# Minibinder mutations against a Legionellales carrier domain-containing protein

The target was a carrier domain-containing protein from Legionellales.

Target sequence: MKHNLTEKIKNALIKVLNLDSNKNIISTTRLKEDLGLDSMSSLTFLMALEESIIGFIVDPETLESNHLETLDTITEYVLLQLKEAKDVYY

Starting binder: VEEEVRRVYEGLMALAEELVQQRVARRGGMTPAEIEALRARRQATALVLVGFARTDILREDARRRGVPFHPQ

Backbone model:
């Protein structure tokens, strides 16, 4: 479950940043410093996540800069948003 | 600093609109209300990212000047 989500997030990073498909991306990989994510590619990346992760929608009121810091922090943000959507629905 | 933030703003808002148009073209059949809601959401996200960039620009400027960083 989390593993599958993390793989979708890695794939979005590879596509958006034109990374080598062999690129080693782990939980502590820094999106800006290690992969070259910037302001423009951040928007493209977040929108790619909305397209590829069913039920995930970025909430501008909860998004913080530390969520875009590492693979782990963005993964946890996505998980949080998915859980919040279920709670609100119920 | 001011010019850098403005360039980021203009770039991100233009990209947000481009992404809206791409989604509309790909999905097809969206009503005007749905398109406007999508546009508003994309613009809101873009503005958050402008804010992140502004903070980074101000932090780097303070670092170069050797002064404490105090976000506004």
């Amino acid at each position: 479950m989390k593993h599958n989500l993390t793989e979708k997030i890695k794939n979005a990073l590879i596509k958006v940043l034109n990374l080598d498909s062999n690129k080693n991306i782990i939980s502590t990989t820094r999106l800006k410093e290690d992969l070259g994510l910037d302001s423009m590619s951040s928007l493209t990346f977040l929108m790619a996540l909305e397209e590829s992760i069913i039920g995930f929608i970025v909430d501008p009121e909860t998004l913080e800069s530390n969520h875009l810091e590492t693979l782990d922090t963005i993964t946890e943000y996505v998980l949080l948003q998915l859980k919040e959507a279920k709670d609100v629905y119920y | 600093v001011e010019e850098e933030v403005r360039r980021v703003y203009e770039g991100l808002m233009a990209l947000a609109e481009e992404l809206v148009q791409q989604r509309v073209a790909r999905r097809g059949g969206m009503t005007p209300a749905e398109i406007e809601a999508l546009r508003a959401r994309r613009q809101a996200t873009a503005l958050v990212l402008v804010g992140f960039a502004r903070t980074d620009i101000l932090r780097e400027d303070a670092r170069r000047r050797g002064v404490p960083f105090h976000p506004q």

All structures and binding outcomes here were predicted by computer rather than measured.

## R23P and F52Y

With R23P and F52Y, the modelled interface deteriorated. In binder helix 1, R23 had formed a salt bridge with target E51, which proline only grazed. In helix 2, Y52 kept the phenylalanine's packing on target L63, E64, S65 and L68 and added backbone hydrogen bonds, while binder V48 lost target L63. Proline's lack of charge and poor fit in helices may have outweighed those bonds. The starting design remained the reference, the best design so far.

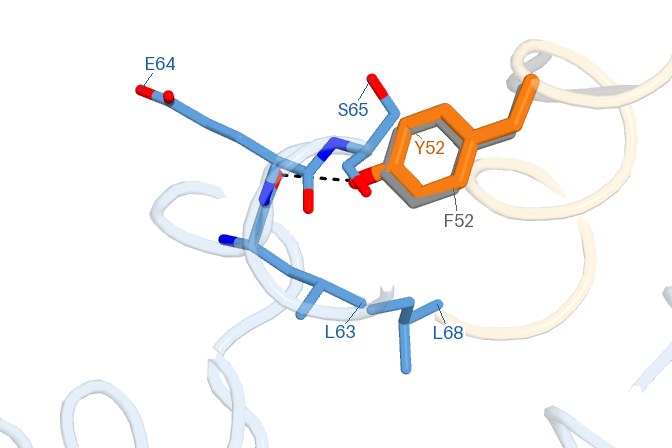
F52Y beside target L63, E64, S65 and L68, with the old side chain gray, the new one orange and target residues blue. Only one of the repeated predictions is pictured each time, with dashes for its possible hydrogen bonds; the description keeps to bonds found in a majority of the models.

## L12I and D56K

Computed binding went down with L12I and D56K, and neither was kept. L12, in helix 1, had rested against target S39, M40 and L43; isoleucine, which branches closer to the backbone, missed L43. At the far end of helix 2, D56 had paired with target K32, whereas the like-charged lysine found no stable partner. Either loss could have been responsible.

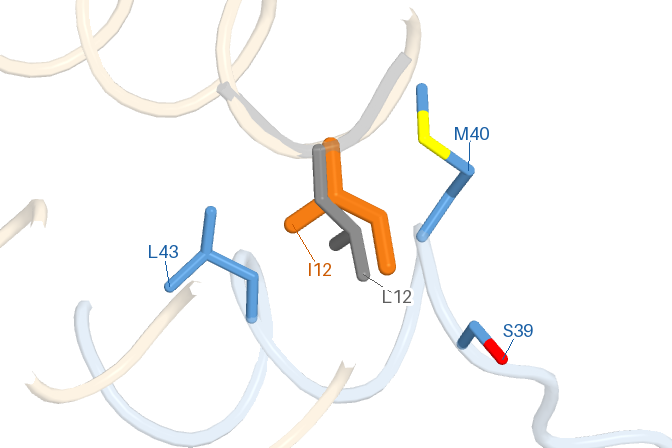
L12I with target S39, M40 and L43.

## L19H, R42K and A44D

The combination of L19H, R42K and A44D was predicted to be neutral, so the reference stood. H19 preserved the leucine's packing on target L43 and M47 and also reached T44. K42, still long and positive, maintained both the contact with target M47 and the salt bridge to E50. D44 lay against target P60 as alanine had. These preserved contacts probably explained the tolerance.

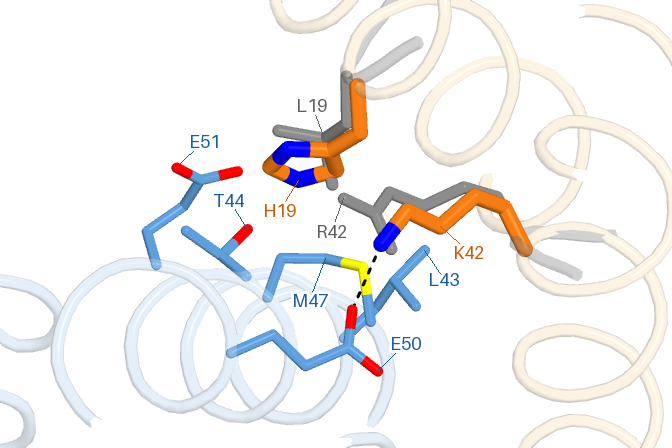
L19H and R42K with target L43, T44, M47, E50 and E51.

## L15I, R26K and A46S

L15I, R26K and A46S were together predicted to be deleterious and were dropped. I15 covered target M40 and L43 as leucine had, and S46, like alanine, only brushed target L43. The shorter K26 gave up the arginine's salt bridge to target E51. Elsewhere, binder R23 lost its packing on target E51, and binder L49 on target L46. The cost could not be assigned to any one mutation.

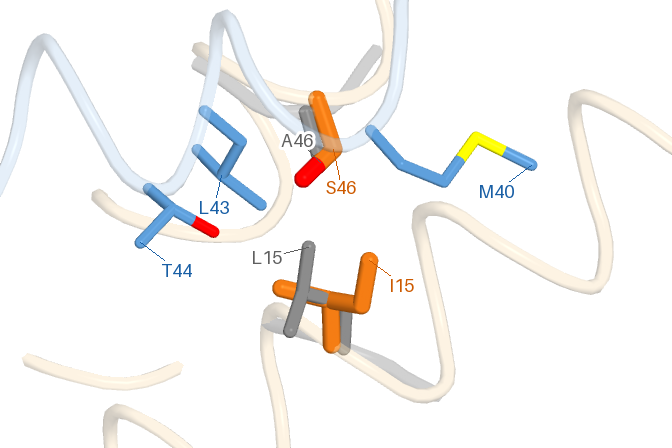
L15I and A46S near target M40, L43 and T44.

## R41S, F52Y and A53Y

The modelled interface deteriorated sharply with R41S, F52Y and A53Y, all in helix 2, and none was retained. R41 had formed a salt bridge with target E50 and leaned on I57; the small serine did neither. Y52 held target S65 and L68 but lost L63 and E64. Where alanine had hardly met the target, Y53 packed on its D38 and S39 and hydrogen-bonded to S42 and the D38 backbone. These additions apparently could not replace what R41 and F52 had supplied.

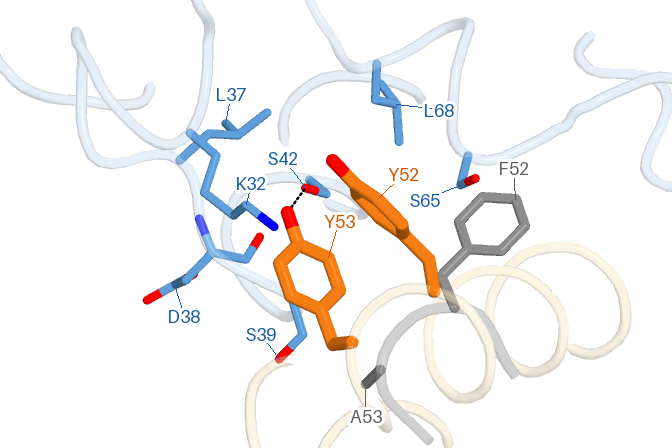
F52Y and A53Y with target residues including D38, S39, S42, S65 and L68.

## L15I and V48S

Pairing L15I with V48S lowered computed binding, leaving the reference unchanged. I15 again kept target M40 and L43. V48 had packed against target P60 and L63, and serine exchanged this for a hydrogen bond to the P60 backbone. Losing nonpolar cover over that patch seemed the likelier cause.

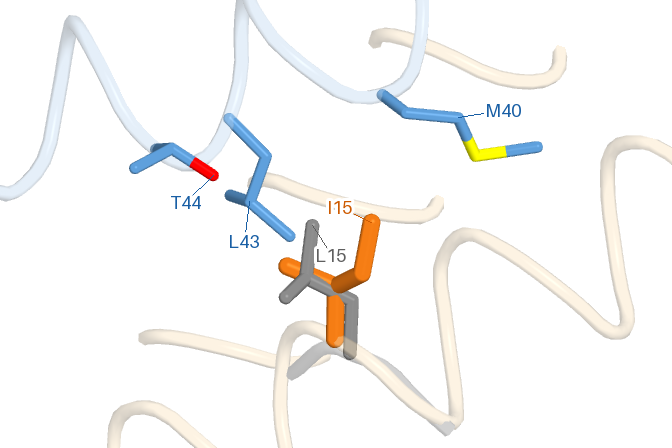
L15I with target M40, L43 and T44.

## L38V and T45I

With L38V and T45I, the modelled interface improved. Binder position 38 had no lasting target contact before or after. T45, in the middle of helix 2, had packed only on target L43, while isoleucine also reached V58 and P60. Replacing a hydroxyl with more hydrocarbon plausibly filled the space between the target's helix and loop, although T45I was not tested alone.

Binder R23 lost its packing on target E51, and binder L49 on target L46. In this model, binder R42 no longer paired with target E50, and binder R41 hydrogen-bonded to the target V58 backbone. Both mutations were carried forward in the new reference.

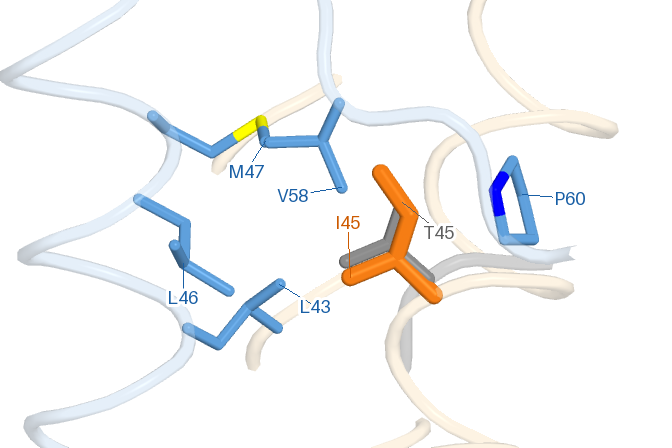
T45I among target L43, L46, M47, V58 and P60.

## A44Y and F52V

A44Y with F52V was predicted to be deleterious and was set aside. Y44 kept the alanine's contact with target P60 and added E61. V52, however, reached only target S65, abandoning L63, E64 and L68. Valine was probably too small to span the surface that the aromatic ring had covered.

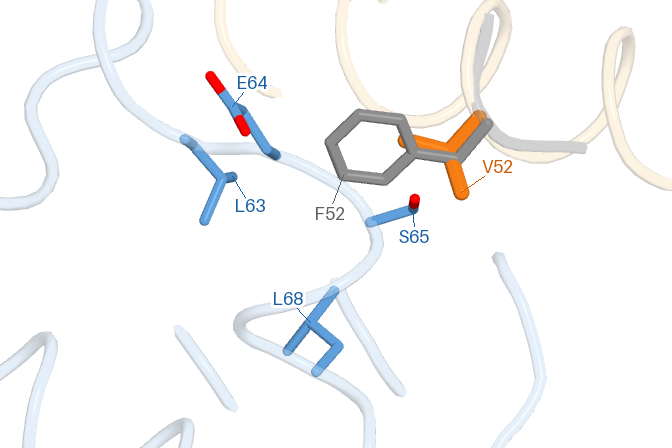
F52V with target L63, E64, S65 and L68.

## V48M and L49S

Computed binding fell steeply with V48M and L49S, so neither was adopted. M48 retained target L63 but lost P60. L49 had packed on target S42 and L43, whereas serine merely skimmed S39 and L43. Binder F52 also lost target L63, though binder I45 gained M47. A small polar residue at 49 may have left a gap in the hydrophobic center.

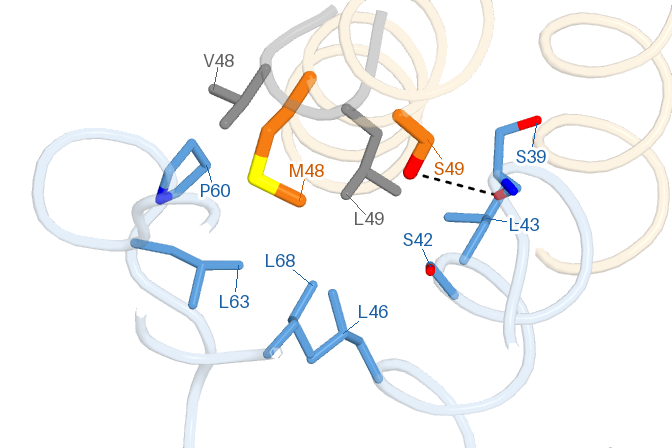
V48M and L49S with target residues including S42, L43, P60 and L63.

## L15I and R26G

The modelled interface held about level with L15I and R26G, and the reference was not replaced. I15 still sat against target M40 and L43. Glycine removed R26's salt bridge to target E51, and binder R41 lost its packing on target I57. Isoleucine thus appeared acceptable at 15 and the R26 bridge dispensable, which made that bridge a doubtful explanation for the earlier decline with R26K.

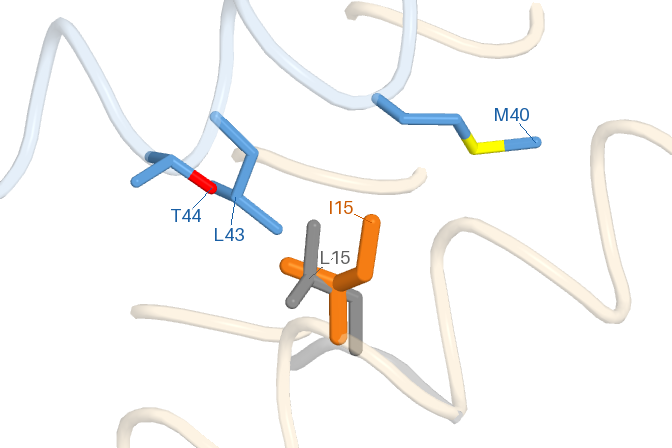
L15I beside target M40, L43 and T44.

## R41A and A53D

R41A and A53D were predicted to be strongly deleterious and were discarded. The binder could not be placed reliably, so its new contacts were unknown. Alanine could not reproduce R41's salt bridge to target E50 or its hydrogen bond to the V58 backbone. A53D also put a charge where alanine had lightly touched target S39, and either mutation may have mattered.

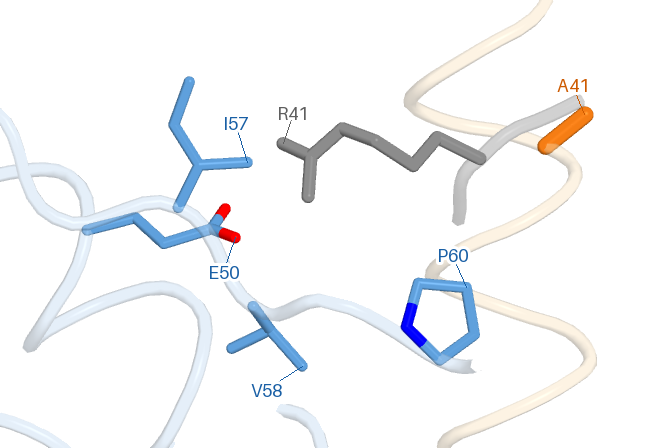
R41A with target E50, I57, V58 and P60.

## E10R, R42I and T55I

Computed binding went up with E10R, R42I and T55I, and this candidate became the reference. Binder positions 10 and 55 made no persistent target contact in either form. I42 packed on target M47 as arginine had, while binder R23 gained a salt bridge to target E50. A nonpolar side chain may have suited the methionine and left E50 more available to R23. The higher net charge might also have helped near the target's glutamates, but these effects were not separated.

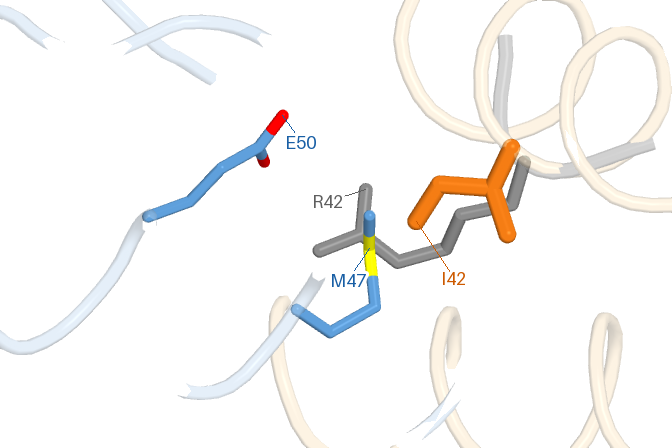
R42I with target M47 and E50.

## L12T and D56I

The modelled interface deteriorated under L12T and D56I, which were not kept. T12 hydrogen-bonded to target S39 but gave up the leucine's packing on S39, M40 and L43. I56 lay against target K32 without the aspartate's salt bridge, and binder L49 regained target L46. As with L12I and D56K, both positions changed together, so their contributions remained unresolved.

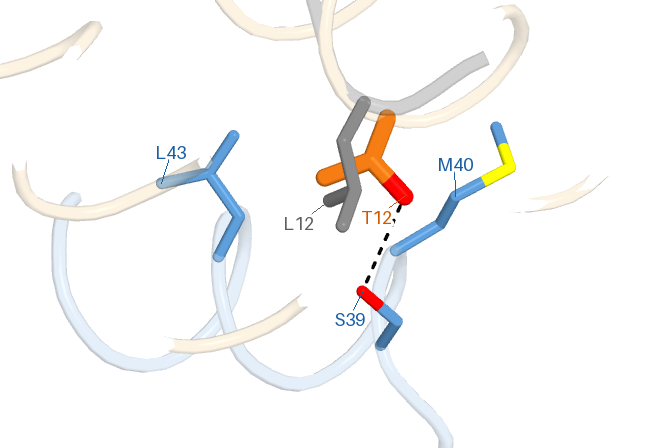
L12T with target S39, M40 and L43.

## R23Q, E34G and D56L

R23Q, E34G and D56L sent computed binding far down, and the reference stayed. No trustworthy bound arrangement emerged. Uncharged glutamine and leucine could not form the salt bridges that R23 had made with target E50 and E51, and D56 with target K32. Binder E34 had no regular target contact, but glycine there might have loosened helix 2.

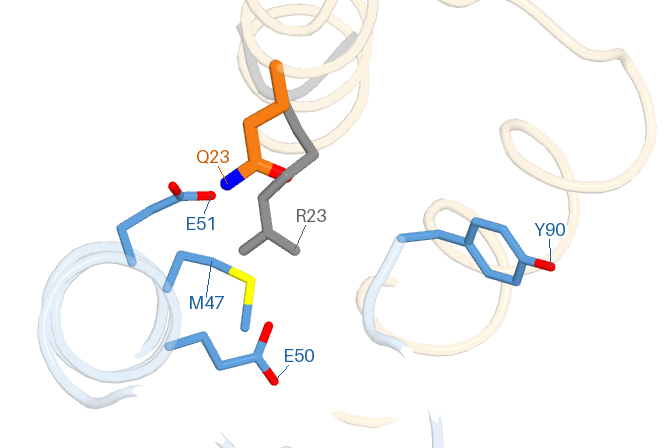
R23Q, laid onto the reference's pose, with target M47, E50, E51 and Y90.

## R23K and R41I

The pair R23K and R41I was predicted to be severely deleterious and was rejected. The binder's position was too uncertain to assign contacts. Both arginines had engaged target E50. Lysine kept the charge with less reach, while isoleucine offered neither charge nor a side-chain hydrogen bond to the target V58 backbone, so this polar anchor may have failed.

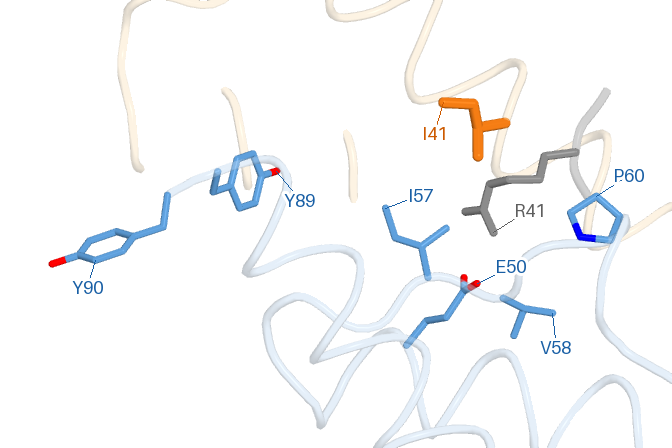
R41I with target residues including E50, I57, V58 and P60.

## L15K and R41L

With L15K and R41L, the modelled interface deteriorated greatly, and neither went forward. Again the model settled on no dependable placement. Lysine introduced a charge where L15 had covered the nonpolar target M40 and L43, and leucine removed R41's polar interactions. Every replacement of R41 had accompanied a large predicted loss, suggesting an important role, though always alongside other mutations.

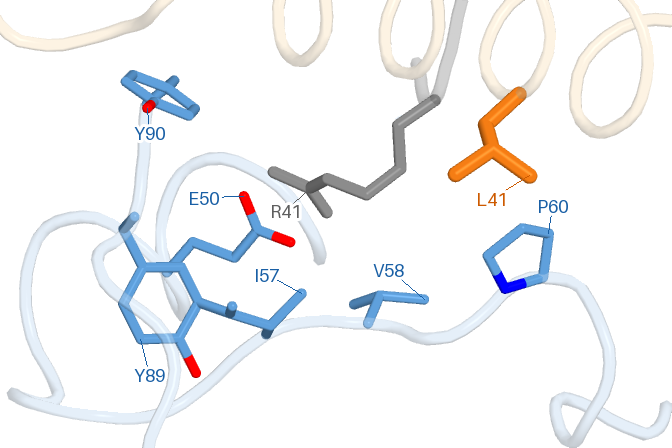
R41L, laid onto the reference's pose, with target residues including E50, I57, V58 and P60.

## G11M, V38W and A46M

Computed binding dropped heavily with G11M, V38W and A46M, and the reference was retained. Each larger side chain gained packing where there had been little or none: M11 on target M40, W38 on target M47 and M46 on target L43. Yet binder L19, R23 and R41 lost their contacts with target M47, E50 and I57, respectively. The added bulk may have crowded out better interactions.

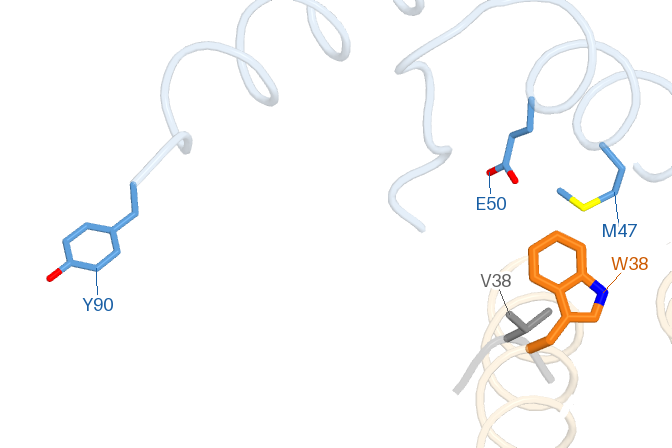
V38W with target M47, E50 and Y90.

## What the predictions favored

The best design carried E10R, L38V, R42I, T45I and T55I. Its modelled interface was confident and greatly improved over the start.

Final binder: VEEEVRRVYRGLMALAEELVQQRVARRGGMTPAEIEAVRARIQAIALVLVGFARIDILREDARRRGVPFHPQ

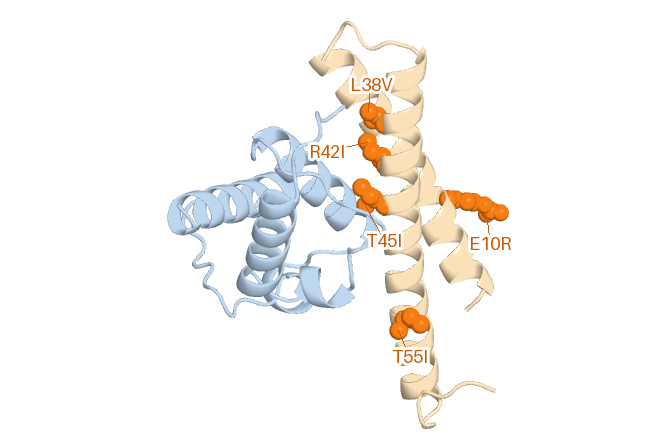
The final complex, with the target pale blue, the binder pale orange and side chains that differ from the start shown as orange spheres.

The predictions favored a nonpolar center. Binder L12, L15 and L19 covered the target's M40, L43 and M47, joined by binder I42 on M47 and binder L49 on S42 and L43. Isoleucine at 45 linked target L43 to V58 and P60, valine at 48 covered target P60 and L63, and phenylalanine at 52 spanned target L63, E64, S65 and L68.

Around this center, they favored complementary charges: arginines at binder 23 and 41 facing the target's E50 and E51, and aspartate at binder 56 facing target K32. Binder R26 appeared expendable, and positions 19 and 44 tolerated histidine and aspartate in one combination.

Since mutations always came in groups, the cautions were inferences. The predictions argued against replacing R23, R41 or D56, putting small polar residues at binder 12, 48 or 49, charging 15, shrinking 52, or adding bulk at 11, 38 and 46 together.